# Side-chain replacements in a minibinder against mycothiol acetyltransferase

The site on mycothiol acetyltransferase posed a mixed chemical problem. A binder had to cover a tryptophan-bearing loop, fit against helices offering small and aromatic side chains, and accommodate an acidic patch whose charges would be costly to shield from water. The starting design was a helical minibinder of 81 residues. All structures and binding effects described here were computed, and none was measured.

Target sequence: MTTFDIQSDQAPLPPDVHALIERAASTDGCDPFSEQFLLGLSDPRLGHTHLIAKSGENIVGVLAHDGATAELVVDPGWRRQGIASALIDAHGPGDVWAHGDLAPAQHLAAQLAATKTRELLVMRLTEPAPQAEFPAGYEVMSLAAARKLWGEKADAELLRVNNEAFSWHPEQGGWDMQRWERAQEAPWFDPEGVLLLWEAPSGGEPTTLAGFHWTKCQRSQEVAGGENTGEVYVVGLSSTSRGKGLGKPITLLGVNFMQKHGYPQVILYVEADNEPAVATYESLGFAVIERHSLYRISR

Starting binder sequence: SKFWRLMNVLYSDELFGFDAEDLMKGLKKLRKAYGEDDPDFLEVVEEMMEIAQELAEDPESEDEALEEMEEIVEEAEERHQ

The predicted pose of the binder on its target:
């Protein structure tokens, strides 16, 4: 009989946890932990909590919680021995992500009578995208360029448009300068990759931000067949810029930037239940490649 | 709450300019996904669908219709805090 115990632990967790996650990703073809949850394994400032399953000295499973949702992984060599169920039982009721929504996770969710409460699609573009075209009266520059012209006013305009576009959003809405500064700590953050669309009527100086496309660029983690991947990370328009045909151009703006700068593949995340948005991304050449499901466990 | 999903469709419409038929399809999908077991959500999404139908019959009302739908969702979110 294989025995294991579950205990709480605090970041930074032992490097064995990262090794376990890498083995699981290689076996499954899908990362079990999102980037933020990976950071939370090492950075206690994120305030994540962790449950560790151990068999002797071997770490065989991990559940992490960021205060809102959980993510978990079991060592591929230790699966089907009740470790995932034990981690979930120790955690209690809540929402758990199944990245990739793989068959074992679906089976466990059914056994626990968990309900799917969210499904996030990953869509990918692999072909060269059309060039973005904007109507007269707009200018494009990066956040880096805008900072050279206007200093912190560039960041203030970005926050204004972000908060205007996403006031309703549980994660993206209501950002202040401190939250924006923390977002810039990400290793991939590049102010040249934050693209700003400015109103510039009659050839005057741009004074009002109409929208933005915040890109995220990461190098491929796979050697064989892998290519660098960019991400449409956040796209927003001000309320006064609505209805002017800017949505597809501002989306393409970031895609063009990423493909030109060594990221020929571009991904995005979109809620599966936002069917019109999905159809729009399909019209731009994106195709669904992966699904991530959030399951609510009540018992 | 699940009400932010209705805002997500509306703000995607802000970004891409969906016509009333496409907006209605998005709302119908949310009703099917979340309405059977949540009568408060069902009431809100059906009210929004009524407005979307009126928009289909009077496309010049788009700004007013979207603003009204946003107010309905925001009021529902406040009631369920």
């Amino acid at each position: 009989m294989t025995t294991f115990d579950i205990q709480s632990d605090q970041a930074p967790l032992p490097p064995d946890v990262h090794a376990l996650i890498e083995r699981a990703a290689s076996t499954d073809g899908c990362d079990p932990f999102s980037e933020q949850f990976l950071l939370g394994l090492s950075d206690p400032r994120l305030g994540h909590t962790h449950l560790i399953a151990k068999s002797g000295e071997n770490i065989v499973g991990v559940l992490a919680h960021d205060g809102a949702t959980a993510e978990l992984v079991v060592d591929p060599g230790w699966r089907r021995q009740g470790i995932a169920s034990a981690l979930i039982d120790a955690h209690g009721p809540g929402d758990v992500w199944a990245h990739g929504d793989l068959a074992p996770a679906q089976h466990l969710a059914a056994q626990l009578a968990a309900t799917k409460t969210r499904e996030l699609l990953v869509m990918r573009l692999t072909e060269p995208a059309p060039q973005a075209e904007f109507p007269a009266g707009y200018e494009v520059m990066s956040l880096a360029a805008a900072r050279k012209l206007w200093g912190e006013k560039a960041d203030a305009e970005l926050l204004r448009v972000n908060n205007e576009a996403f006031s309703w959003h549980p994660e993206q809405g209501g950002w202040d300068m401190q939250r924006w500064e923390r977002a810039q700590e990400a290793p991939w953050f590049d102010p040249e990759g934050v693209l700003l669309l400015w109103e510039a009527p009659s050839g005057g100086e741009p004074t009002t931000l109409a929208g933005f496309h915040w890109t995220k660029c990461q190098r491929s983690q796979e050697v064989a067949g892998g290519e660098n991947t960019g991400e449409v990370y956040v796209v927003g328009l001000s309320s006064t810029s609505r209805g002017k045909g800017l949505g597809k151009p501002i989306t393409l703006l970031g895609v063009n930037f990423m493909q030109k700068h060594g990221y020929p593949q571009v991904i995005l995340y979109v809620e599966a239940d936002n069917e019109p948005a999905v159809a729009t991304y399909e019209s731009l050449g994106f195709a669904v490649i992966e699904r991530h499901s959030l399951y609510r466990i009540s018992r | 709450s699940k009400f932010w999903r209705l805002m997500n469709v509306l703000y995607s419409d802000e970004l891409f300019g969906f016509d009333a038929e496409d907006l209605m399809k998005g709302l119908k999908k949310l009703r099917k996904a979340y309405g059977e077991d949540d009568p408060d959500f069902l009431e809100v999404v059906e009210e929004m669908m009524e407005i979307a139908q009126e928009l289909a019959e009077d496309p010049e009302s788009e700004d007013e219709a979207l603003e009204e739908m946003e107010e309905i969702v925001e009021e529902a979110e406040e009631r369920h805090q």

In the starting model, binder helix 1 laid Trp4, Met7, Asn8 and Tyr11 against target Trp168, while Leu15 and Phe16 met the surface around target Gly247. Binder Arg5, with Lys29 from helix 2, supplied positive charge to the acidic patch of target Glu271, Asp273 and Glu275.

Each mutant was built on and compared with the baseline, meaning the best design up to that point. All replacements were in the binder, and every residue numbered above 100 belongs to the target.

## Helices 2 and 3 of the binder

Introducing p.Gly26Arg gave a large decline in predicted binding. Gly26, in helix 2, had only grazed target Asp273 and Pro276, and the arginine mutant could not be placed reliably on the target. Although a positive charge might seem suited to the nearby aspartate, the position may have lacked room for a long side chain.

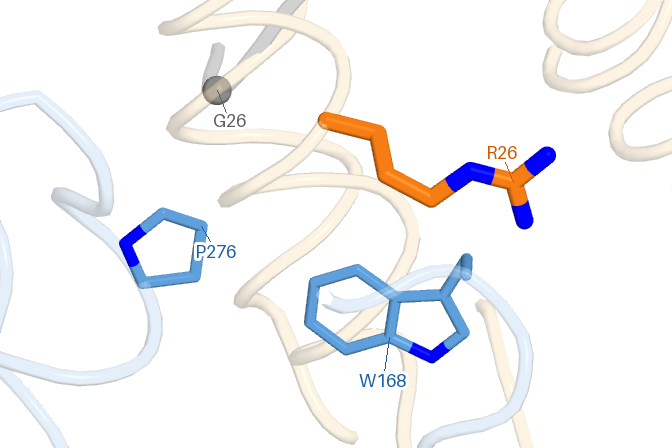
Close-up of p.Gly26Arg laid onto the baseline pose, with the old residue in gray, the new side chain in orange and target Trp168 and Pro276 in blue. Only one of the repeated predictions is pictured each time, with dashes for its possible hydrogen bonds; a bond that most other predictions lack is treated as absent in the text.

Incorporating p.Lys29Asn sharply reduced predicted affinity. Lys29 had rested against target Glu275 and formed a salt bridge with it, whereas the mutant yielded no dependable bound model. Asparagine is shorter and neutral, so loss of that charge pairing was a plausible cause.

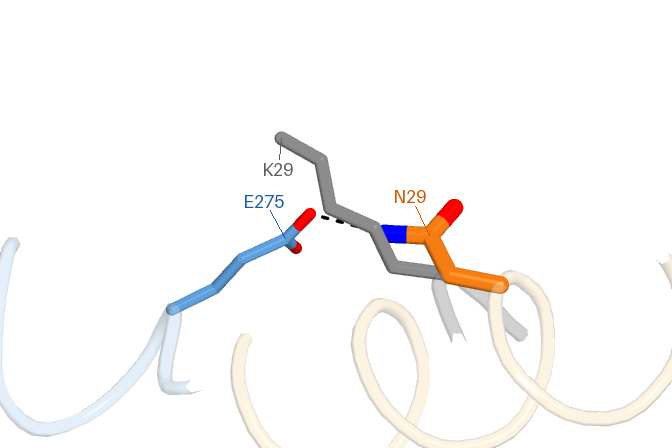
The p.Lys29Asn replacement beside target Glu275.

With p.Pro39Glu, modelled binding improved on the baseline, and the replacement was carried forward. Neither residue at this helix 3 position made a persistent contact with the target, so the interface did not explain the gain. Glutamate, unlike proline, has a backbone amide hydrogen and may have suited the binder's own helix better.

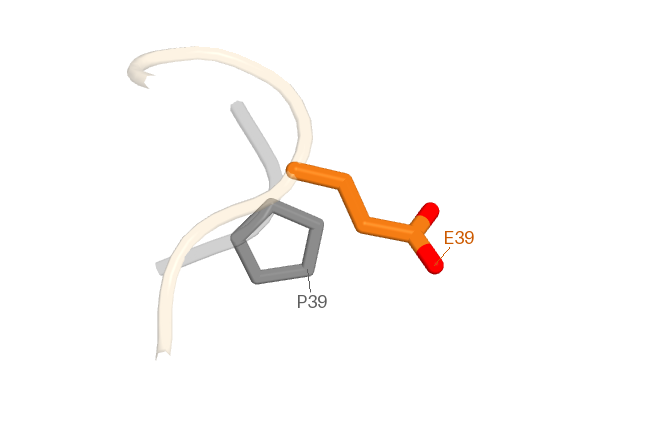
The p.Pro39Glu replacement, with no target residue near enough to be drawn.

## The contact face of helix 1

The pair p.Val9Leu and p.Phe16Trp was computed to be strongly unfavorable. Val9 had lain against target Asn274, and Phe16 against target Gly247, Lys248, Thr280 and Tyr281. No reliable bound arrangement emerged for the mutant. Both replacements added bulk at existing contacts, which suggested crowding, but their effects could not be separated.

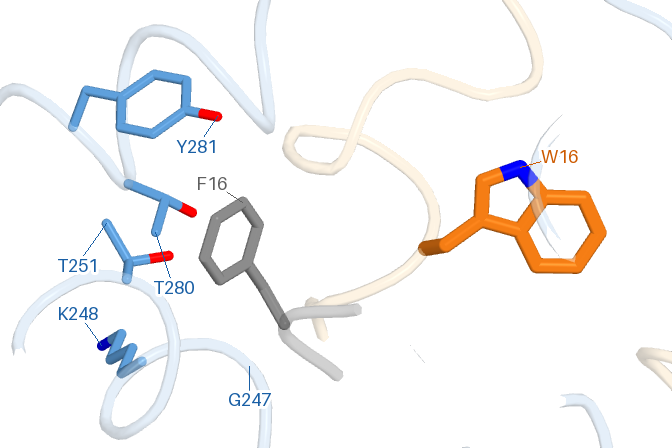
The p.Phe16Trp replacement laid onto the baseline pose, with target Gly247, Lys248, Thr251, Thr280 and Tyr281.

The replacement p.Asn8Lys appeared highly detrimental to predicted binding. In the baseline, Asn8 leaned on target Trp168 and made a backbone hydrogen bond to target Asn274. The mutant's placement was too uncertain for contacts to be assigned. A longer, charged side chain probably fitted poorly between these target loops.

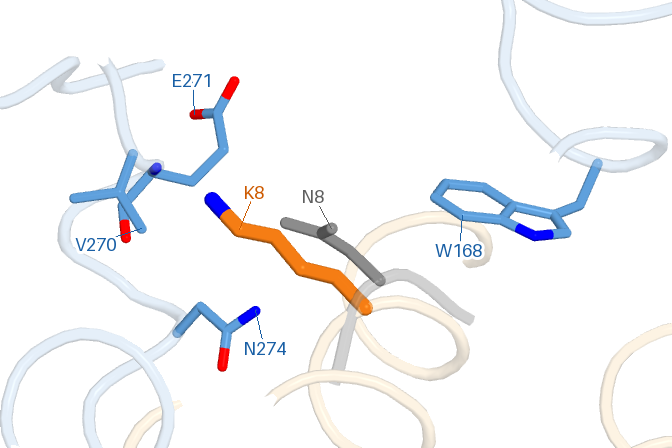
The p.Asn8Lys replacement superimposed on the baseline pose, with target Trp168, Val270, Glu271 and Asn274.

The p.Ser12Ala mutant was classed as affinity-enhancing in the predictions and became the baseline. Ser12 had hydrogen-bonded to target Asn274, whereas Ala12 sat against target Ala277. Hydrogen bonds from Arg5 to the target Thr117 backbone and between the backbones of Leu15 and target Gly247 also disappeared. Alanine favors helices and has no hydroxyl to strip of water, advantages that may have outweighed the lost bonds.

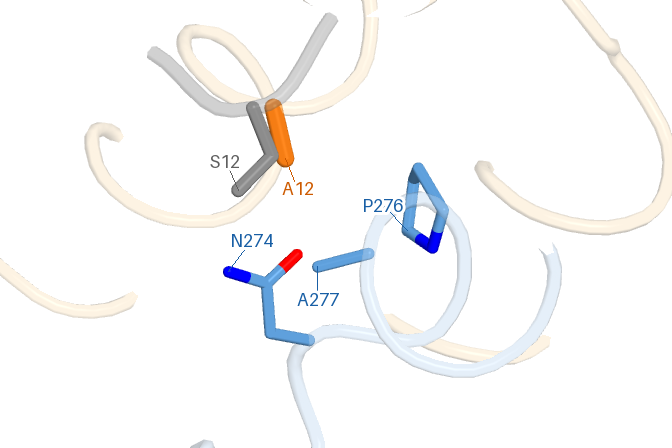
The p.Ser12Ala replacement with target Asn274, Pro276 and Ala277.

## Around target Glu275 and Pro276

Introducing p.Asp13Met produced a decline in predicted binding. Both side chains at this helix 1 position touched target Pro276, but contacts elsewhere changed. Arg5 regained its hydrogen bond to target Thr117, and Asn8 and Val9 engaged target Asn274. Meanwhile, the Arg5 salt bridge to target Glu271 was lost, as were the contacts of Asp22 with target Pro276 and Lys25 with target Glu275. The losses may have counted for more than the gains.

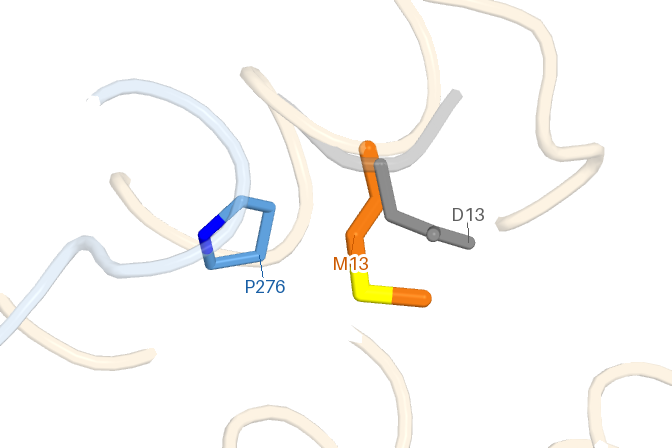
The p.Asp13Met replacement beside target Pro276.

Incorporating p.Gly26Arg, this time alongside Ala12 and Glu39, again greatly reduced predicted affinity. Gly26 had lightly brushed target Asp273 and Glu275, and the mutant once more lacked a trustworthy bound model. The same result in a second background supported the inference that space was limited here.

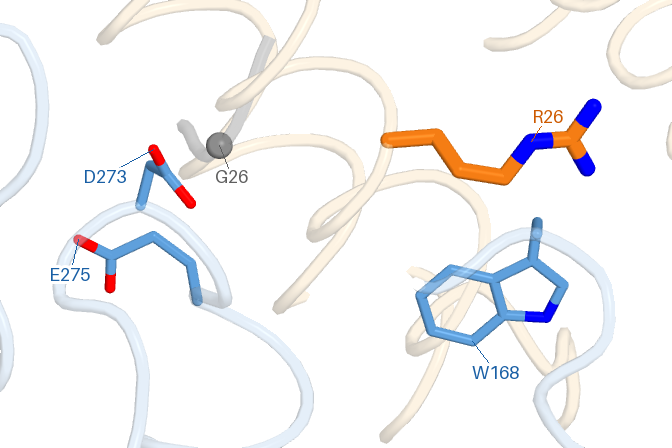
The p.Gly26Arg replacement laid onto the baseline pose, with target Trp168, Asp273 and Glu275.

## The aromatic residues of helix 1 and their neighbors

With p.Tyr11Ala and p.Asp13Ala together, modelled binding fell far below the baseline. Tyr11 had contacted target Ala165, Trp168 and Arg242 and hydrogen-bonded to the backbone of target Leu237. Ala11 reached only Trp168, and Ala13 lost the contact with target Pro276. The binder also shifted, gaining contacts with target Thr117 and Asn274 while giving up helix 2 contacts with target Asp273, Glu275 and Pro276. Removal of the tyrosine ring was a plausible contributor, although neither replacement was tested alone.

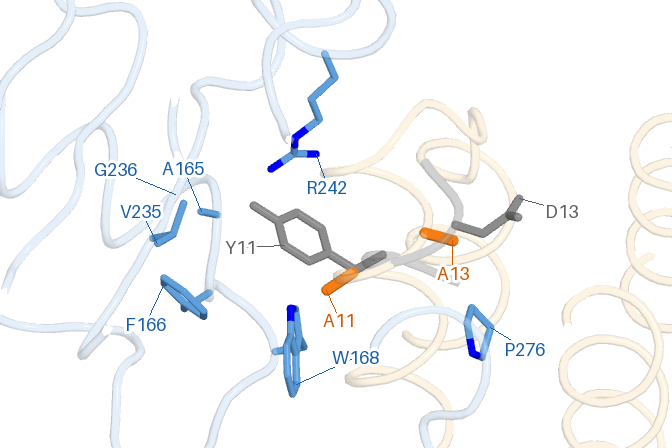
The p.Tyr11Ala and p.Asp13Ala replacements with target Ala165, Phe166, Trp168, Val235, Gly236, Arg242 and Pro276.

The replacement p.Phe16Leu was predicted to be strongly unfavorable. Leucine kept the contacts with target Ala277, Thr280 and Tyr281 but no longer reached target Gly247. Among other rearrangements, Trp4 lost target His169 and Tyr11 lost its hydrogen bond to target Leu237. Hydrophobic character alone thus seemed insufficient, and the reach and flat shape of the phenyl ring probably mattered.

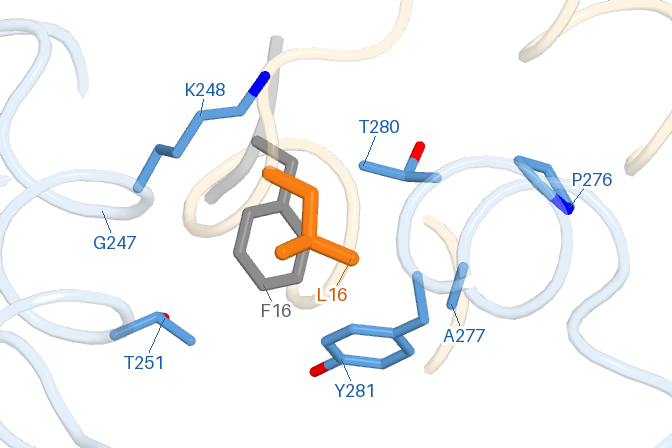
The p.Phe16Leu replacement with target residues including Gly247, Ala277, Thr280 and Tyr281.

The combination of p.Asp13Met and p.Lys28Glu appeared beneficial to predicted binding, and both entered the baseline. Met13 touched target Pro276 as aspartate had, while position 28 in helix 2 had no lasting target contact before or after. Elsewhere, Tyr11 reached target Phe166, Ala33 met target Thr117, and Leu15 recovered its backbone hydrogen bond with target Gly247.

Because p.Asp13Met alone had fared worse against the same baseline, p.Lys28Glu made the difference, at least in the presence of Met13. Its effect was presumably indirect, perhaps through the binder's charge balance or internal interactions.

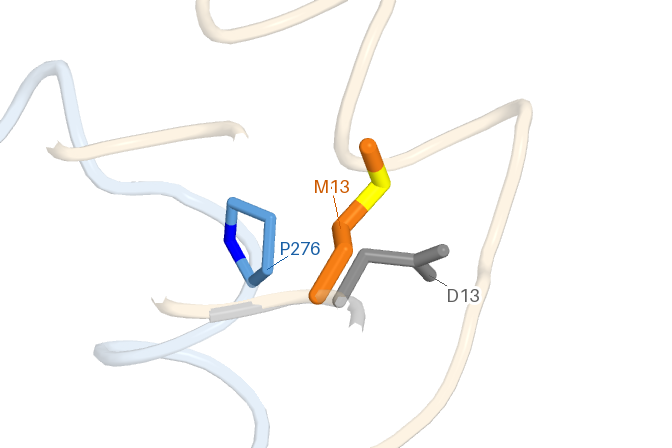
The p.Asp13Met replacement in the double mutant, beside target Pro276.

The mutant carrying p.Met7Leu and p.Phe16Tyr was classed as strongly affinity-reducing in the predictions. Leu7 stayed against target Trp168, like methionine before it. Tyr16 formed hydrogen bonds to target Thr251 and Tyr281 but lost target Ala277. The Arg5 salt bridge to target Asp273 also disappeared, along with the packing of Ala33 and Tyr34 against target Thr117. The new bonds may not have repaid the cost of accommodating a hydroxyl, although a contribution from Leu7 could not be excluded.

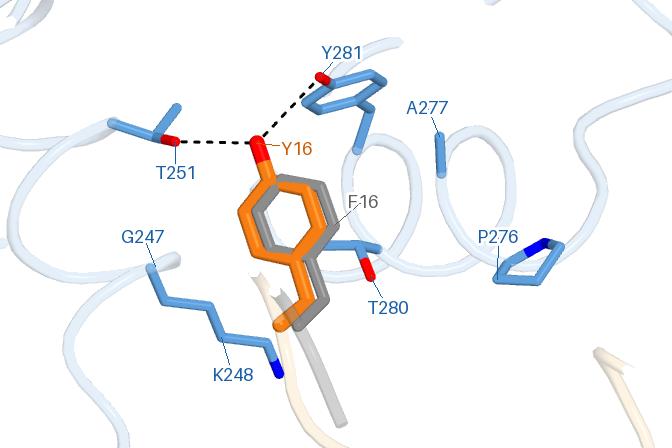
The p.Phe16Tyr replacement with target residues including Gly247, Thr251, Ala277 and Tyr281.

## Helix 2, binder Arg5 and the acidic patch

Introducing p.Asp22Ser with p.Ala33Gly gave no appreciable shift in predicted binding, and the baseline was retained. Ser22 preserved the contacts of aspartate with target Glu275 and Pro276. Gly33 only skimmed target Lys116, whereas alanine had rested on target Thr117. Tyr34 also lost its hold on Thr117, and Trp4 gained target Arg118. Either these contacts mattered little or opposing effects cancelled.

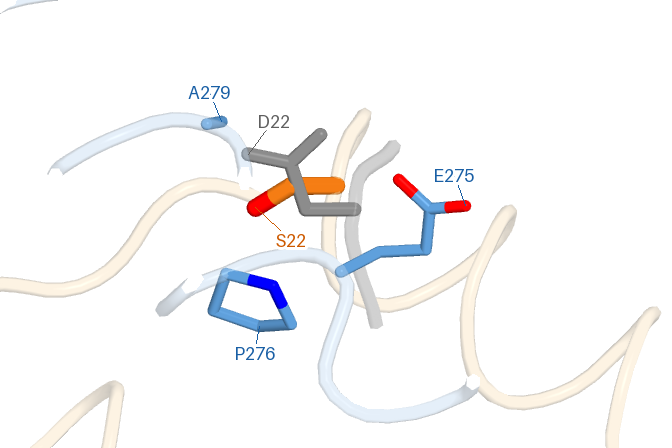
The p.Asp22Ser replacement with target Glu275, Pro276 and Ala279.

Incorporating p.Leu30Gln reduced predicted affinity. Glutamine remained against target Asp273 and added a hydrogen bond to it, but Trp4, Asp22 and Ala33 lost their respective contacts with target His169, Glu275 and Thr117. The nonpolar leucine may have helped to seat helix 2 in a way that a polar side chain could not.

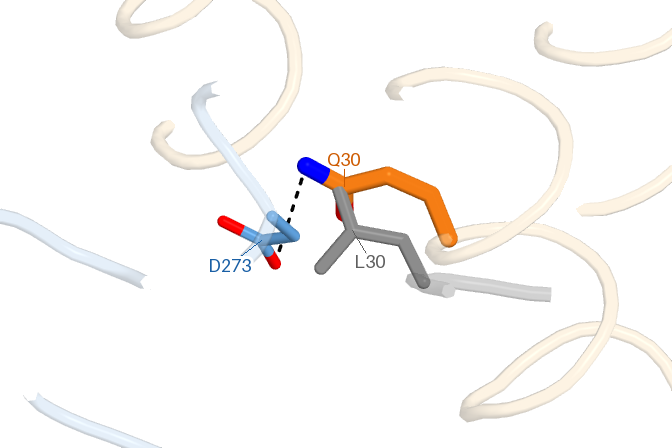
The p.Leu30Gln replacement beside target Asp273.

With p.Arg5Tyr and p.Leu30Tyr, modelled binding showed a large regression from the baseline. Arg5 had formed salt bridges with target Glu271 and Asp273 and a hydrogen bond to the target Thr117 backbone, despite lying near the like charge of target Arg118. Tyr5 made only glancing contact with Arg118 and Glu271, while Tyr30 kept the leucine's contact with Asp273. Binder Lys2 also came close to target Arg296, a potentially repulsive pairing. Loss of the salt bridges was a likely factor, but the added bulk at position 30 could have contributed.

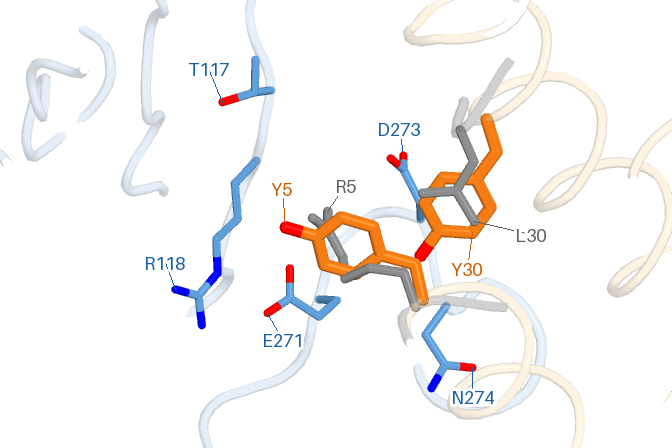
The p.Arg5Tyr and p.Leu30Tyr replacements with target Thr117, Arg118, Glu271, Asp273 and Asn274.

The replacement p.Leu30Lys was computed to be highly unfavorable. Leucine had lain against target Asp273, yet lysine made no sustained target contact despite its complementary charge. Although helix 1 gained contacts with target Asn274 and Val235, Arg5 lost its salt bridge to target Glu271, Phe16 lost target Ala277, and Asp22 lost target Glu275. As with glutamine, the result suggested that nonpolar fit mattered more here than polar pairing.

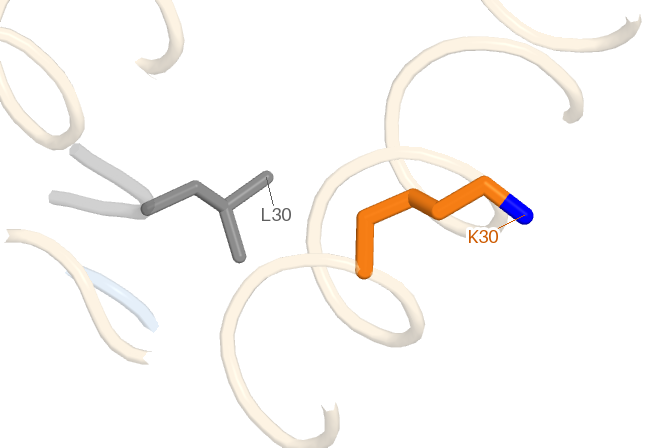
The p.Leu30Lys replacement, with the baseline binder laid onto the mutant's pose and no target residue near enough to be drawn.

## The final interface

The best design overall was the mutant that added p.Asp13Met and p.Lys28Glu to the earlier p.Pro39Glu and p.Ser12Ala. Its predicted binding was far better than that of the starting design, and its interface was modelled with confidence.

Final binder sequence: SKFWRLMNVLYAMELFGFDAEDLMKGLEKLRKAYGEDDEDFLEVVEEMMEIAQELAEDPESEDEALEEMEEIVEEAEERHQ

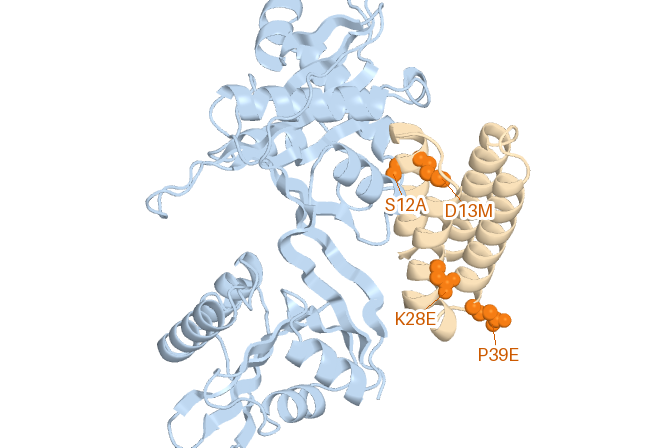
The whole final complex, with the target in pale blue, the binder in pale orange and the side chains that differ from the start as orange spheres.

The predictions favored a binder whose helix 1 carried the nonpolar interface. Trp4, Met7 and Tyr11 gathered around target Trp168 with a compact, neutral Asn8, while Leu15 and Phe16 met target Gly247. Phenylalanine was preferred at position 16, where leucine alone, and tyrosine or tryptophan in double mutants, fared far worse. Position 12 favored a small nonpolar side chain facing target Ala277.

At the acidic patch, the predictions favored long, positive side chains at binder positions 5 and 29, with the evidence more direct for Lys29. They also favored keeping Gly26 and Leu30. Away from the contact surface, Glu39 helped, and Glu28 did so in company with Met13, which was unfavorable alone.

The changes to avoid, according to the models, were new positive side chains at binder positions 8, 26 and 30, and the joint trimming of positions 11 and 13 to alanine. Extra hydrogen bonds were a poor guide, since mutants that added them at positions 16 and 30 fared worse and the one that removed the Ser12 bond fared better. Predicted binding seemed best served by close nonpolar fit and by preserving the existing salt bridges.